Fitting a minibinder to a helical patch on a phosphohydrolase

The surface this binder covers is a patch of helices and connecting loops on a phosphohydrolase from Microbacterium. Much of it is hydrophobic, with a tryptophan, prolines, leucines and isoleucines among a scattering of polar side chains. The binder is a 66-residue helical protein that meets the patch with its second and third helices.

The target sequence is: MAVMAHRSQTDKSGVAYITHPARVAARFNPATKPLEHCAAWLHDVVEHTDLTLDDLWTAGIHPKVLALVALLTPRAELSTEEYYARIAADPRALAVKVADIDDNTNPARLQKLHLNVRERMKSKYARARQALGLTETEGAH

The starting binder is: MKKELKEIFKEAAAIDDKSERIASLISSAGKLMKKYAKEHLSEEELIKLNVEFVKNLALFIAFLNQ

Folding the sequences together gives this model.
Amino acid sequence: MAVMAHRSQTDKSGVAYITHPARVAARFNPATKPLEHCAAWLHDVVEHTDLTLDDLWTAGIHPKVLALVALLTPRAELSTEEYYARIAADPRALAVKVADIDDNTNPARLQKLHLNVRERMKSKYARARQALGLTETEGAH
Amino acid sequence: MKKELKEIFKEAAAIDDKSERIASLISSAGKLMKKYAKEHLSEEELIKLNVEFVKNLALFIAFLNQ
Repeated sequence: MAVMAHRSQTDKSGVAYITHPARVAARFNPATKPLEHCAAWLHDVVEHTDLTLDDLWTAGIHPKVLALVALLTPRAELSTEEYYARIAADPRALAVKVADIDDNTNPARLQKLHLNVRERMKSKYARARQALGLTETEGAH
Repeated sequence: MKKELKEIFKEAAAIDDKSERIASLISSAGKLMKKYAKEHLSEEELIKLNVEFVKNLALFIAFLNQ
């Protein structure tokens, strides 16, 4: 199963992770935040594969998890503003989206990008935070 | 449940066609989840069941989509 190992190499200790979804899910304790944990694992599946929400329903994914995945999946019929507004209105979806943005803007990951790309990504996610109502709210300095 | 999911993954992985592999995984996983749901689990228990199920399903989807 070499393909899975190649896709999941993100840990220098030799423990295989699938990359981004696993890191986002790790932000949520599955015992106390099970819906967020599950949604984090699946948040990119509909966006990046041919699978639909109906496929996930057929596979037995709980409706409350599916509702979060639906909110987190960008849709062509929604403006960017509407997409973020709907996420901001659901505390669980908001928490997952913040964790998603934090992972995408991790300084160690950004510093590997060319300056032009890094600045565009910083600008993109700064606008995303503003649209979510989170301007300058991290508090980590 | 983990053992049953691994058997479903193993059977799906033996299918050559990518589309049929994923369809097999989705169908078999759905049947398994329905079996557990018929055991009269509470809403909280069903959500906890999803925690282990979703992690494994996400990993299997990533592998089988390659």

Every structure and outcome here reflects how a computer model sees the interface, and none was measured at the bench. Each step mutates the running best, initially the starting binder, and is compared with it.

The first step combines F9L/N50L/V51N/A62E, and computed binding goes down sharply. Before the change, binder N50 hydrogen-bonds to the backbone of target H62, and binder V51 rests against target P30, P34 and C38, while the other two positions make no lasting contact. Afterward, the binder cannot be placed reliably at all. Removing a hydrogen-bonding side chain and making its hydrophobic neighbor polar are plausible causes, but the four mutations cannot be separated.

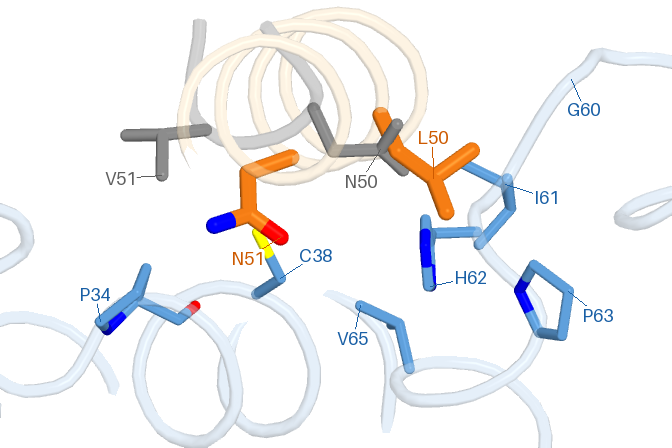
N50L and V51N, laid onto the earlier design's pose near target P34, C38 and H62, with old side chains in gray, new ones in orange and target residues in blue. Each close-up shows one of several predicted models, with close polar atoms joined by dashes; some don't hold up in repeat predictions, and the text doesn't count them.

Next, I26Q is predicted to destabilize the complex severely. On the binder's second helix, the isoleucine spans target L51, T58 and A59. Glutamine leaves all three and hydrogen-bonds to target D55, apparently a poor trade for that nonpolar packing.

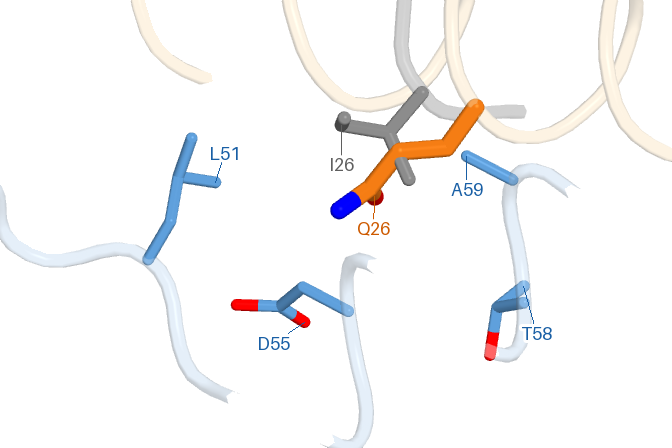
I26Q beside target L51, D55, T58 and A59.

F53W/V54I/A62S/F63D, all on the third helix, scores far below the running best. The tryptophan adds a hydrogen bond to the backbone of target A59, and the isoleucine extends its reach to target I61 and V65. The serine makes no lasting contact, and the aspartate gives up the phenylalanine's hold on target V3 and M4. No single mutation can be blamed, but extra contacts evidently do not guarantee a better design.

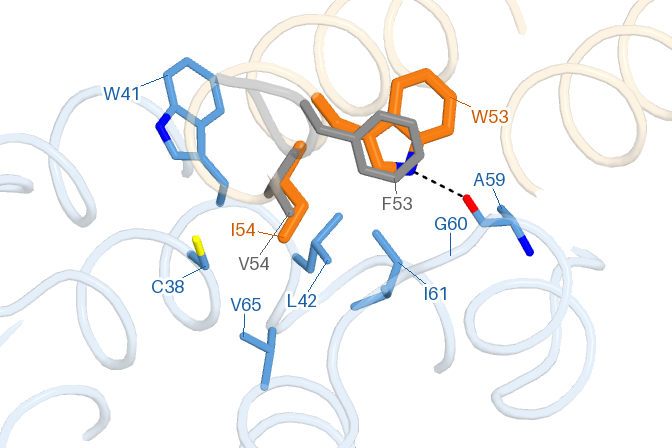
V54I and F53W with target C38, W41, L42, A59 and I61.

F63M leaves computed binding about where it was. Methionine also lets go of target V3 and M4, which suggests that this contact near the binder's end contributes little. The starting binder remains the running best.

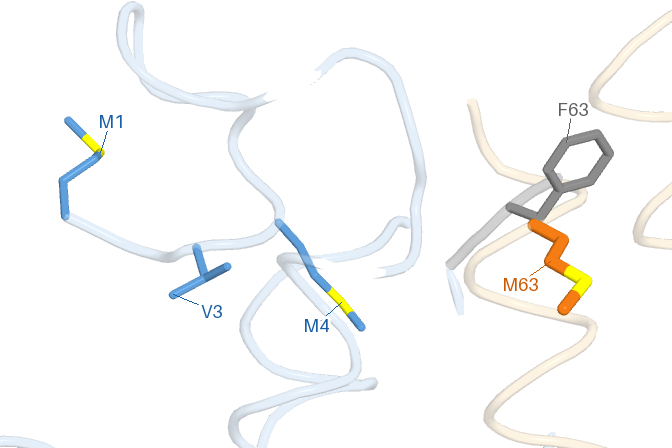
F63M near target M1, V3 and M4.

V54T is predicted to stabilize the complex and is carried forward. In the middle of the third helix, valine touches target C38, W41 and L42. Threonine keeps C38 and L42 but exchanges W41 for target I61. Elsewhere, binder N65 meets target T49, while binder I47 and N50 shed some contacts. Threonine has nearly valine's shape, with a hydroxyl in place of a methyl, and no new hydrogen bond to the target appears, so the gain may come from a subtle reseating of the helix.

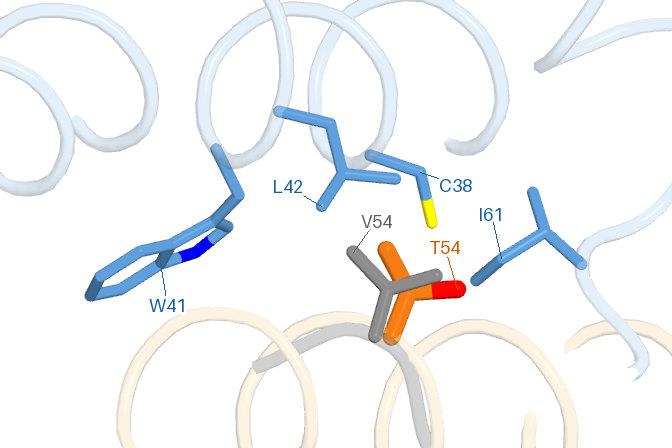
V54T among target C38, W41, L42 and I61.

On that background, L59Y is computed to be unfavorable. Leucine and tyrosine both lie against target I18 and W41, so the contacts do not explain the drop. The larger, stiffer ring may simply fit less well.

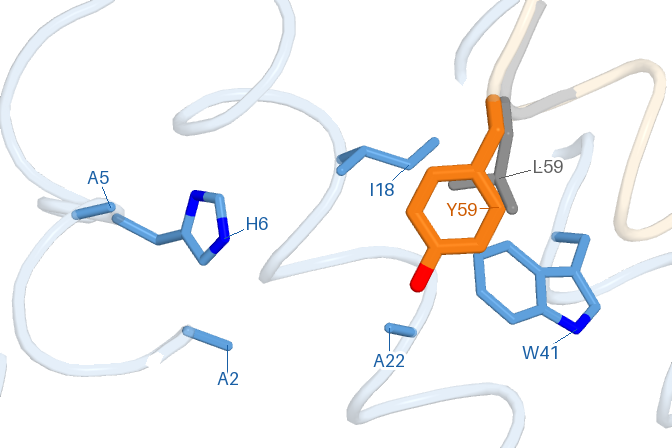
L59Y with target I18, A22 and W41.

A62D scores about level with the running best and is not kept. Late in the third helix, the alanine now touches target I18, whereas aspartate finds no regular partner. A charge seems tolerable here, perhaps because it can stay in water.

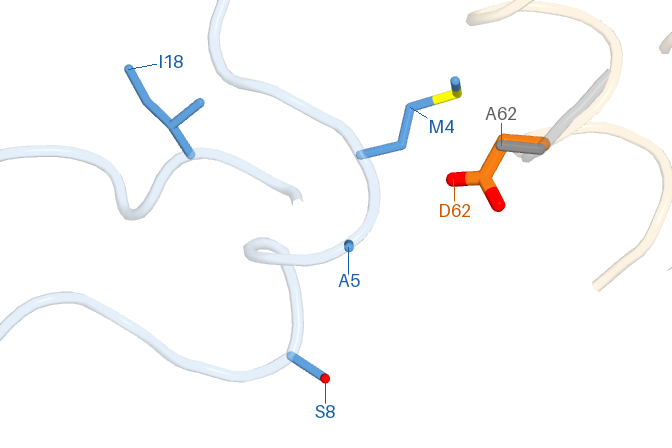
A62D near target M4, A5, S8 and I18.

With G30M, computed binding goes down steeply. This second-helix glycine forms a backbone-to-backbone hydrogen bond with target A59, which requires the chains to come very close. Methionine loses that bond and leans on target T58, and new contacts elsewhere do not compensate. The likely trouble is that a side chain needs room that glycine does not.

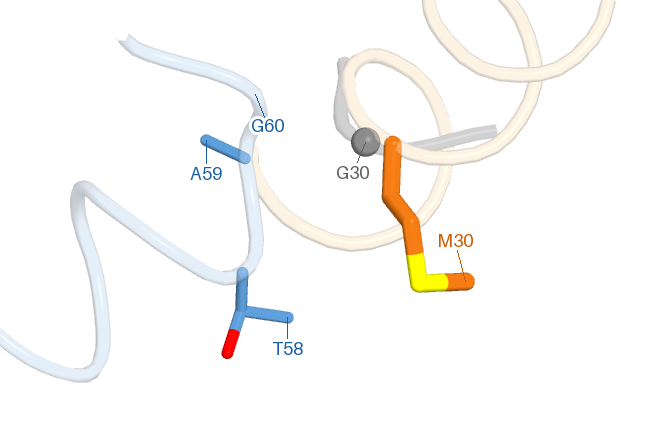
G30M facing target T58, A59 and G60.

One position earlier, A29E scores below the running best. Glutamate touches target A59 just as alanine does, but binder F53 loses its contacts with target A59, G60 and I61. The longer, charged side chain may be disturbing the packing around it.

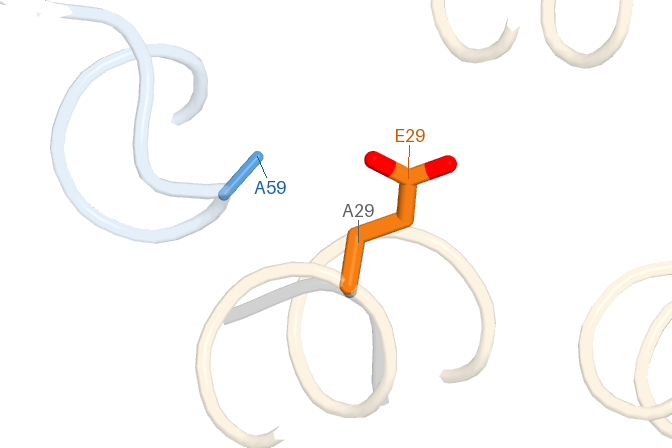
A29E next to target A59.

K34R is computed to be favorable, and it joins V54T in the running best. The lysine, on the second helix, has no consistent target partner, while arginine just grazes target T58 and the binder shifts position. Arginine's broad guanidinium group offers more ways to meet a surface, though so light a contact does not fully explain the gain.

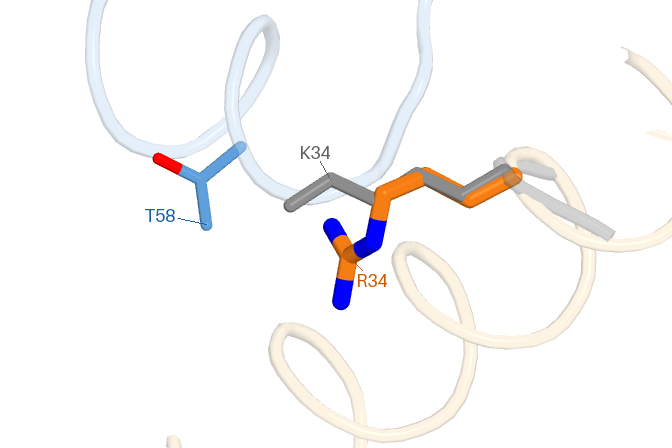
K34R near target T58.

The next step, R34P/N50I/A58L/A62G, is predicted to destabilize the complex greatly. Beforehand, binder A58 sits on target W41 and binder A62 on target I18, with the other two positions making only glancing contacts. Afterward, no dependable binding arrangement emerges. Proline and glycine both tend to weaken helices, and leucine could crowd the tryptophan, but any of the four may contribute.

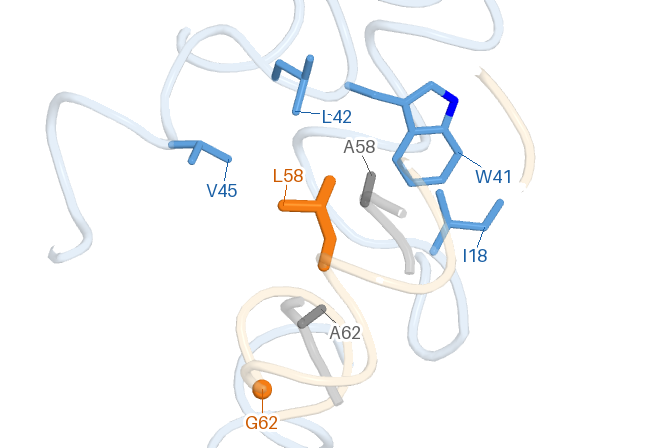
A58L and A62G with target I18, W41, L42 and V45.

I26V/A29L/R34I/K55Y also scores far below the running best. Valine trades target L51 for D55, leucine presses on target A59, and isoleucine loses the light touch on target T58. Tyrosine stays on target W41 and adds a hydrogen bond to target D11. The binder shifts, breaking the backbone bond from its G30 and the contact of its T54 with target I61. That rearrangement may outweigh the additions, although its source is unclear.

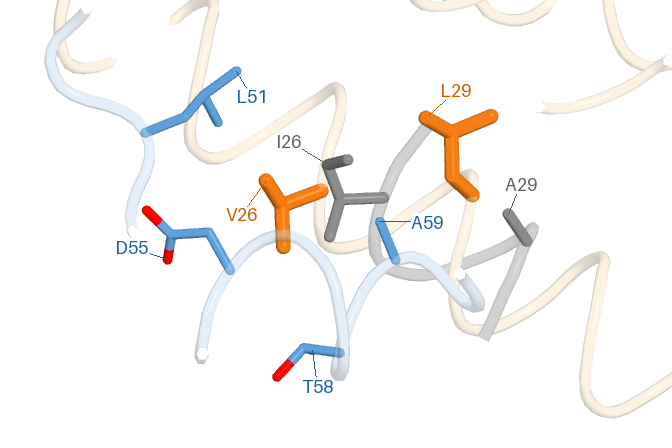
I26V and A29L beside target L51, D55, T58 and A59.

G30S/A58I/I61M/N65E is computed to be highly unfavorable. Serine bonds to the backbone of target T58, replacing glycine's bond to target A59. The new isoleucine spreads from target W41 to L42 and V45, methionine swaps target V45 for T49, and glutamate loses the asparagine's contact with T49. The binder moves again, possibly because two small interface residues have grown at once.

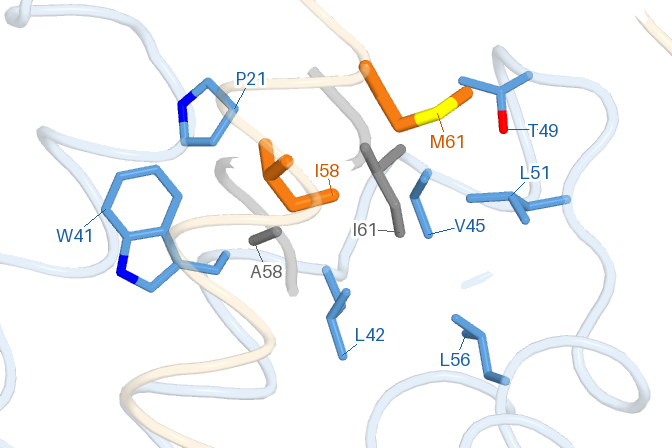
A58I and I61M among target W41, L42, V45, T49 and L51.

G30Q on its own sends computed binding far down. Like methionine, glutamine rests on target T58 and forfeits the backbone bond to target A59. Since a polar and a nonpolar side chain fare alike, and serine also appears in a poor variant, lack of space is the simplest reading.

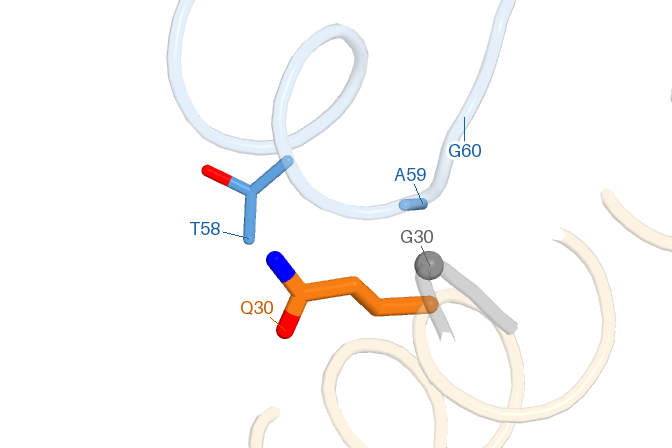
G30Q facing target T58, A59 and G60.

For I26A/A29G/I47V/L57F, the prediction is a strongly destabilized complex. Alanine no longer reaches target L51, while the glycine and valine keep their predecessors' partners. Phenylalanine adds target L51, L56 and A59 to leucine's contact with target I61. The binder shifts and loses contacts with target V45, T49 and G60. Either the trimming or the added ring could be responsible.

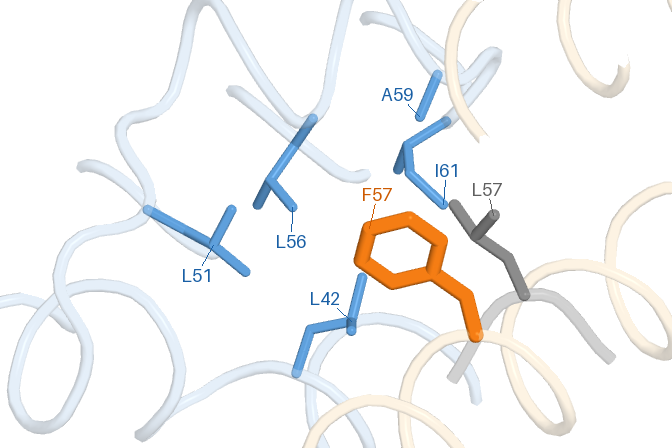
L57F with target L42, L51, L56, A59 and I61.

With I22M/A29S/F53Y/L59I, computed binding goes up, and all four mutations enter the running best. Methionine stays on target L51, serine still brushes target A59, and isoleucine keeps target I18 and W41. Tyrosine retains the ring's packing on target A59 and I61 and adds a hydrogen bond to the A59 backbone. Binder R34 now bonds to the backbone of target T58, while binder G30 loses its own backbone bond. The new hydrogen bonds are an appealing explanation, but no mutation is tested alone, and F53W makes a similar bond in a much poorer variant.

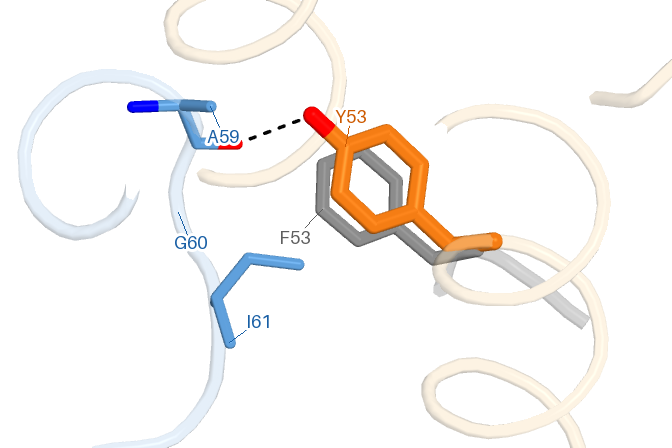
F53Y beside target A59, G60 and I61.

L57W scores far below this new running best. On the third helix, leucine touches target I61, whereas tryptophan reaches target L42, L56 and A59 instead. Around it, binder I26 loses target L51, binder T54 loses target I61, and binder I61 loses target V45. The bulky ring probably wedges the surfaces apart, which would also fit the variant containing L57F.

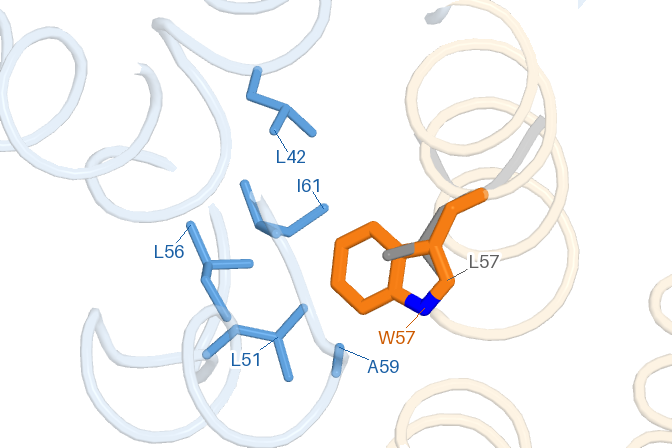
L57W among target L42, L51, L56, A59 and I61.

K55Y is predicted to destabilize the complex. Both side chains lie on target W41, and the variant even gains a salt bridge between binder E43 and target K64. The contacts offer no clear reason for the loss, but pairing two aromatic rings is not automatically helpful.

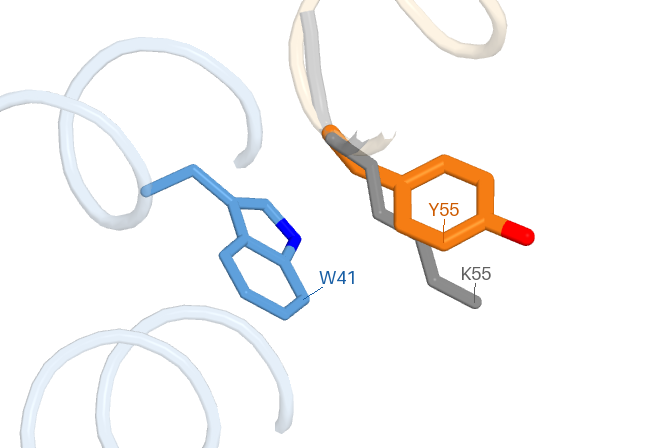
K55Y next to target W41.

The best design overall carries I22M/A29S/K34R/F53Y/V54T/L59I. It scores far above the starting binder, and its interface is predicted with confidence.

Its sequence is: MKKELKEIFKEAAAIDDKSERMASLISSSGKLMRKYAKEHLSEEELIKLNVEYTKNLAIFIAFLNQ

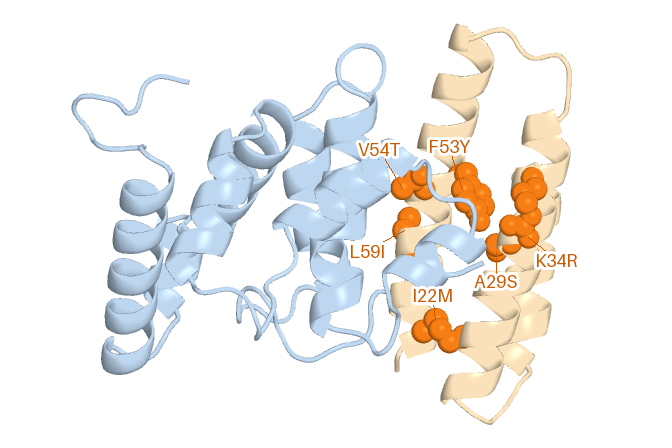
The whole final complex, with the target in pale blue, the binder in pale orange and the side chains that differ from the start as orange spheres.

The predictions favor a binder that lies close against this surface, with moderately sized side chains at the center. On the second helix, that means isoleucine at 26 to cover target L51, T58 and A59, a hydrophobic residue at 22, a small one at 29 and glycine at 30. The exposed backbone of target T58 and A59 offers hydrogen bonds, which arginine at binder position 34 and tyrosine at 53 take up, although the tyrosine is supported only as part of a group.

On the third helix, the predictions favor threonine at 54 against target C38, L42 and I61, with leucine at 57 beside it. Binder K55, A58 and an aliphatic residue at 59 surround target W41, and the best design keeps its own V51 and I61 as hydrophobic contacts on either side. Binder positions 62 and 63 look more forgiving. The changes to avoid, as computed, are glutamine at 26, glutamate at 29, an added side chain at 30, and large aromatic rings at 55, 57 or 59.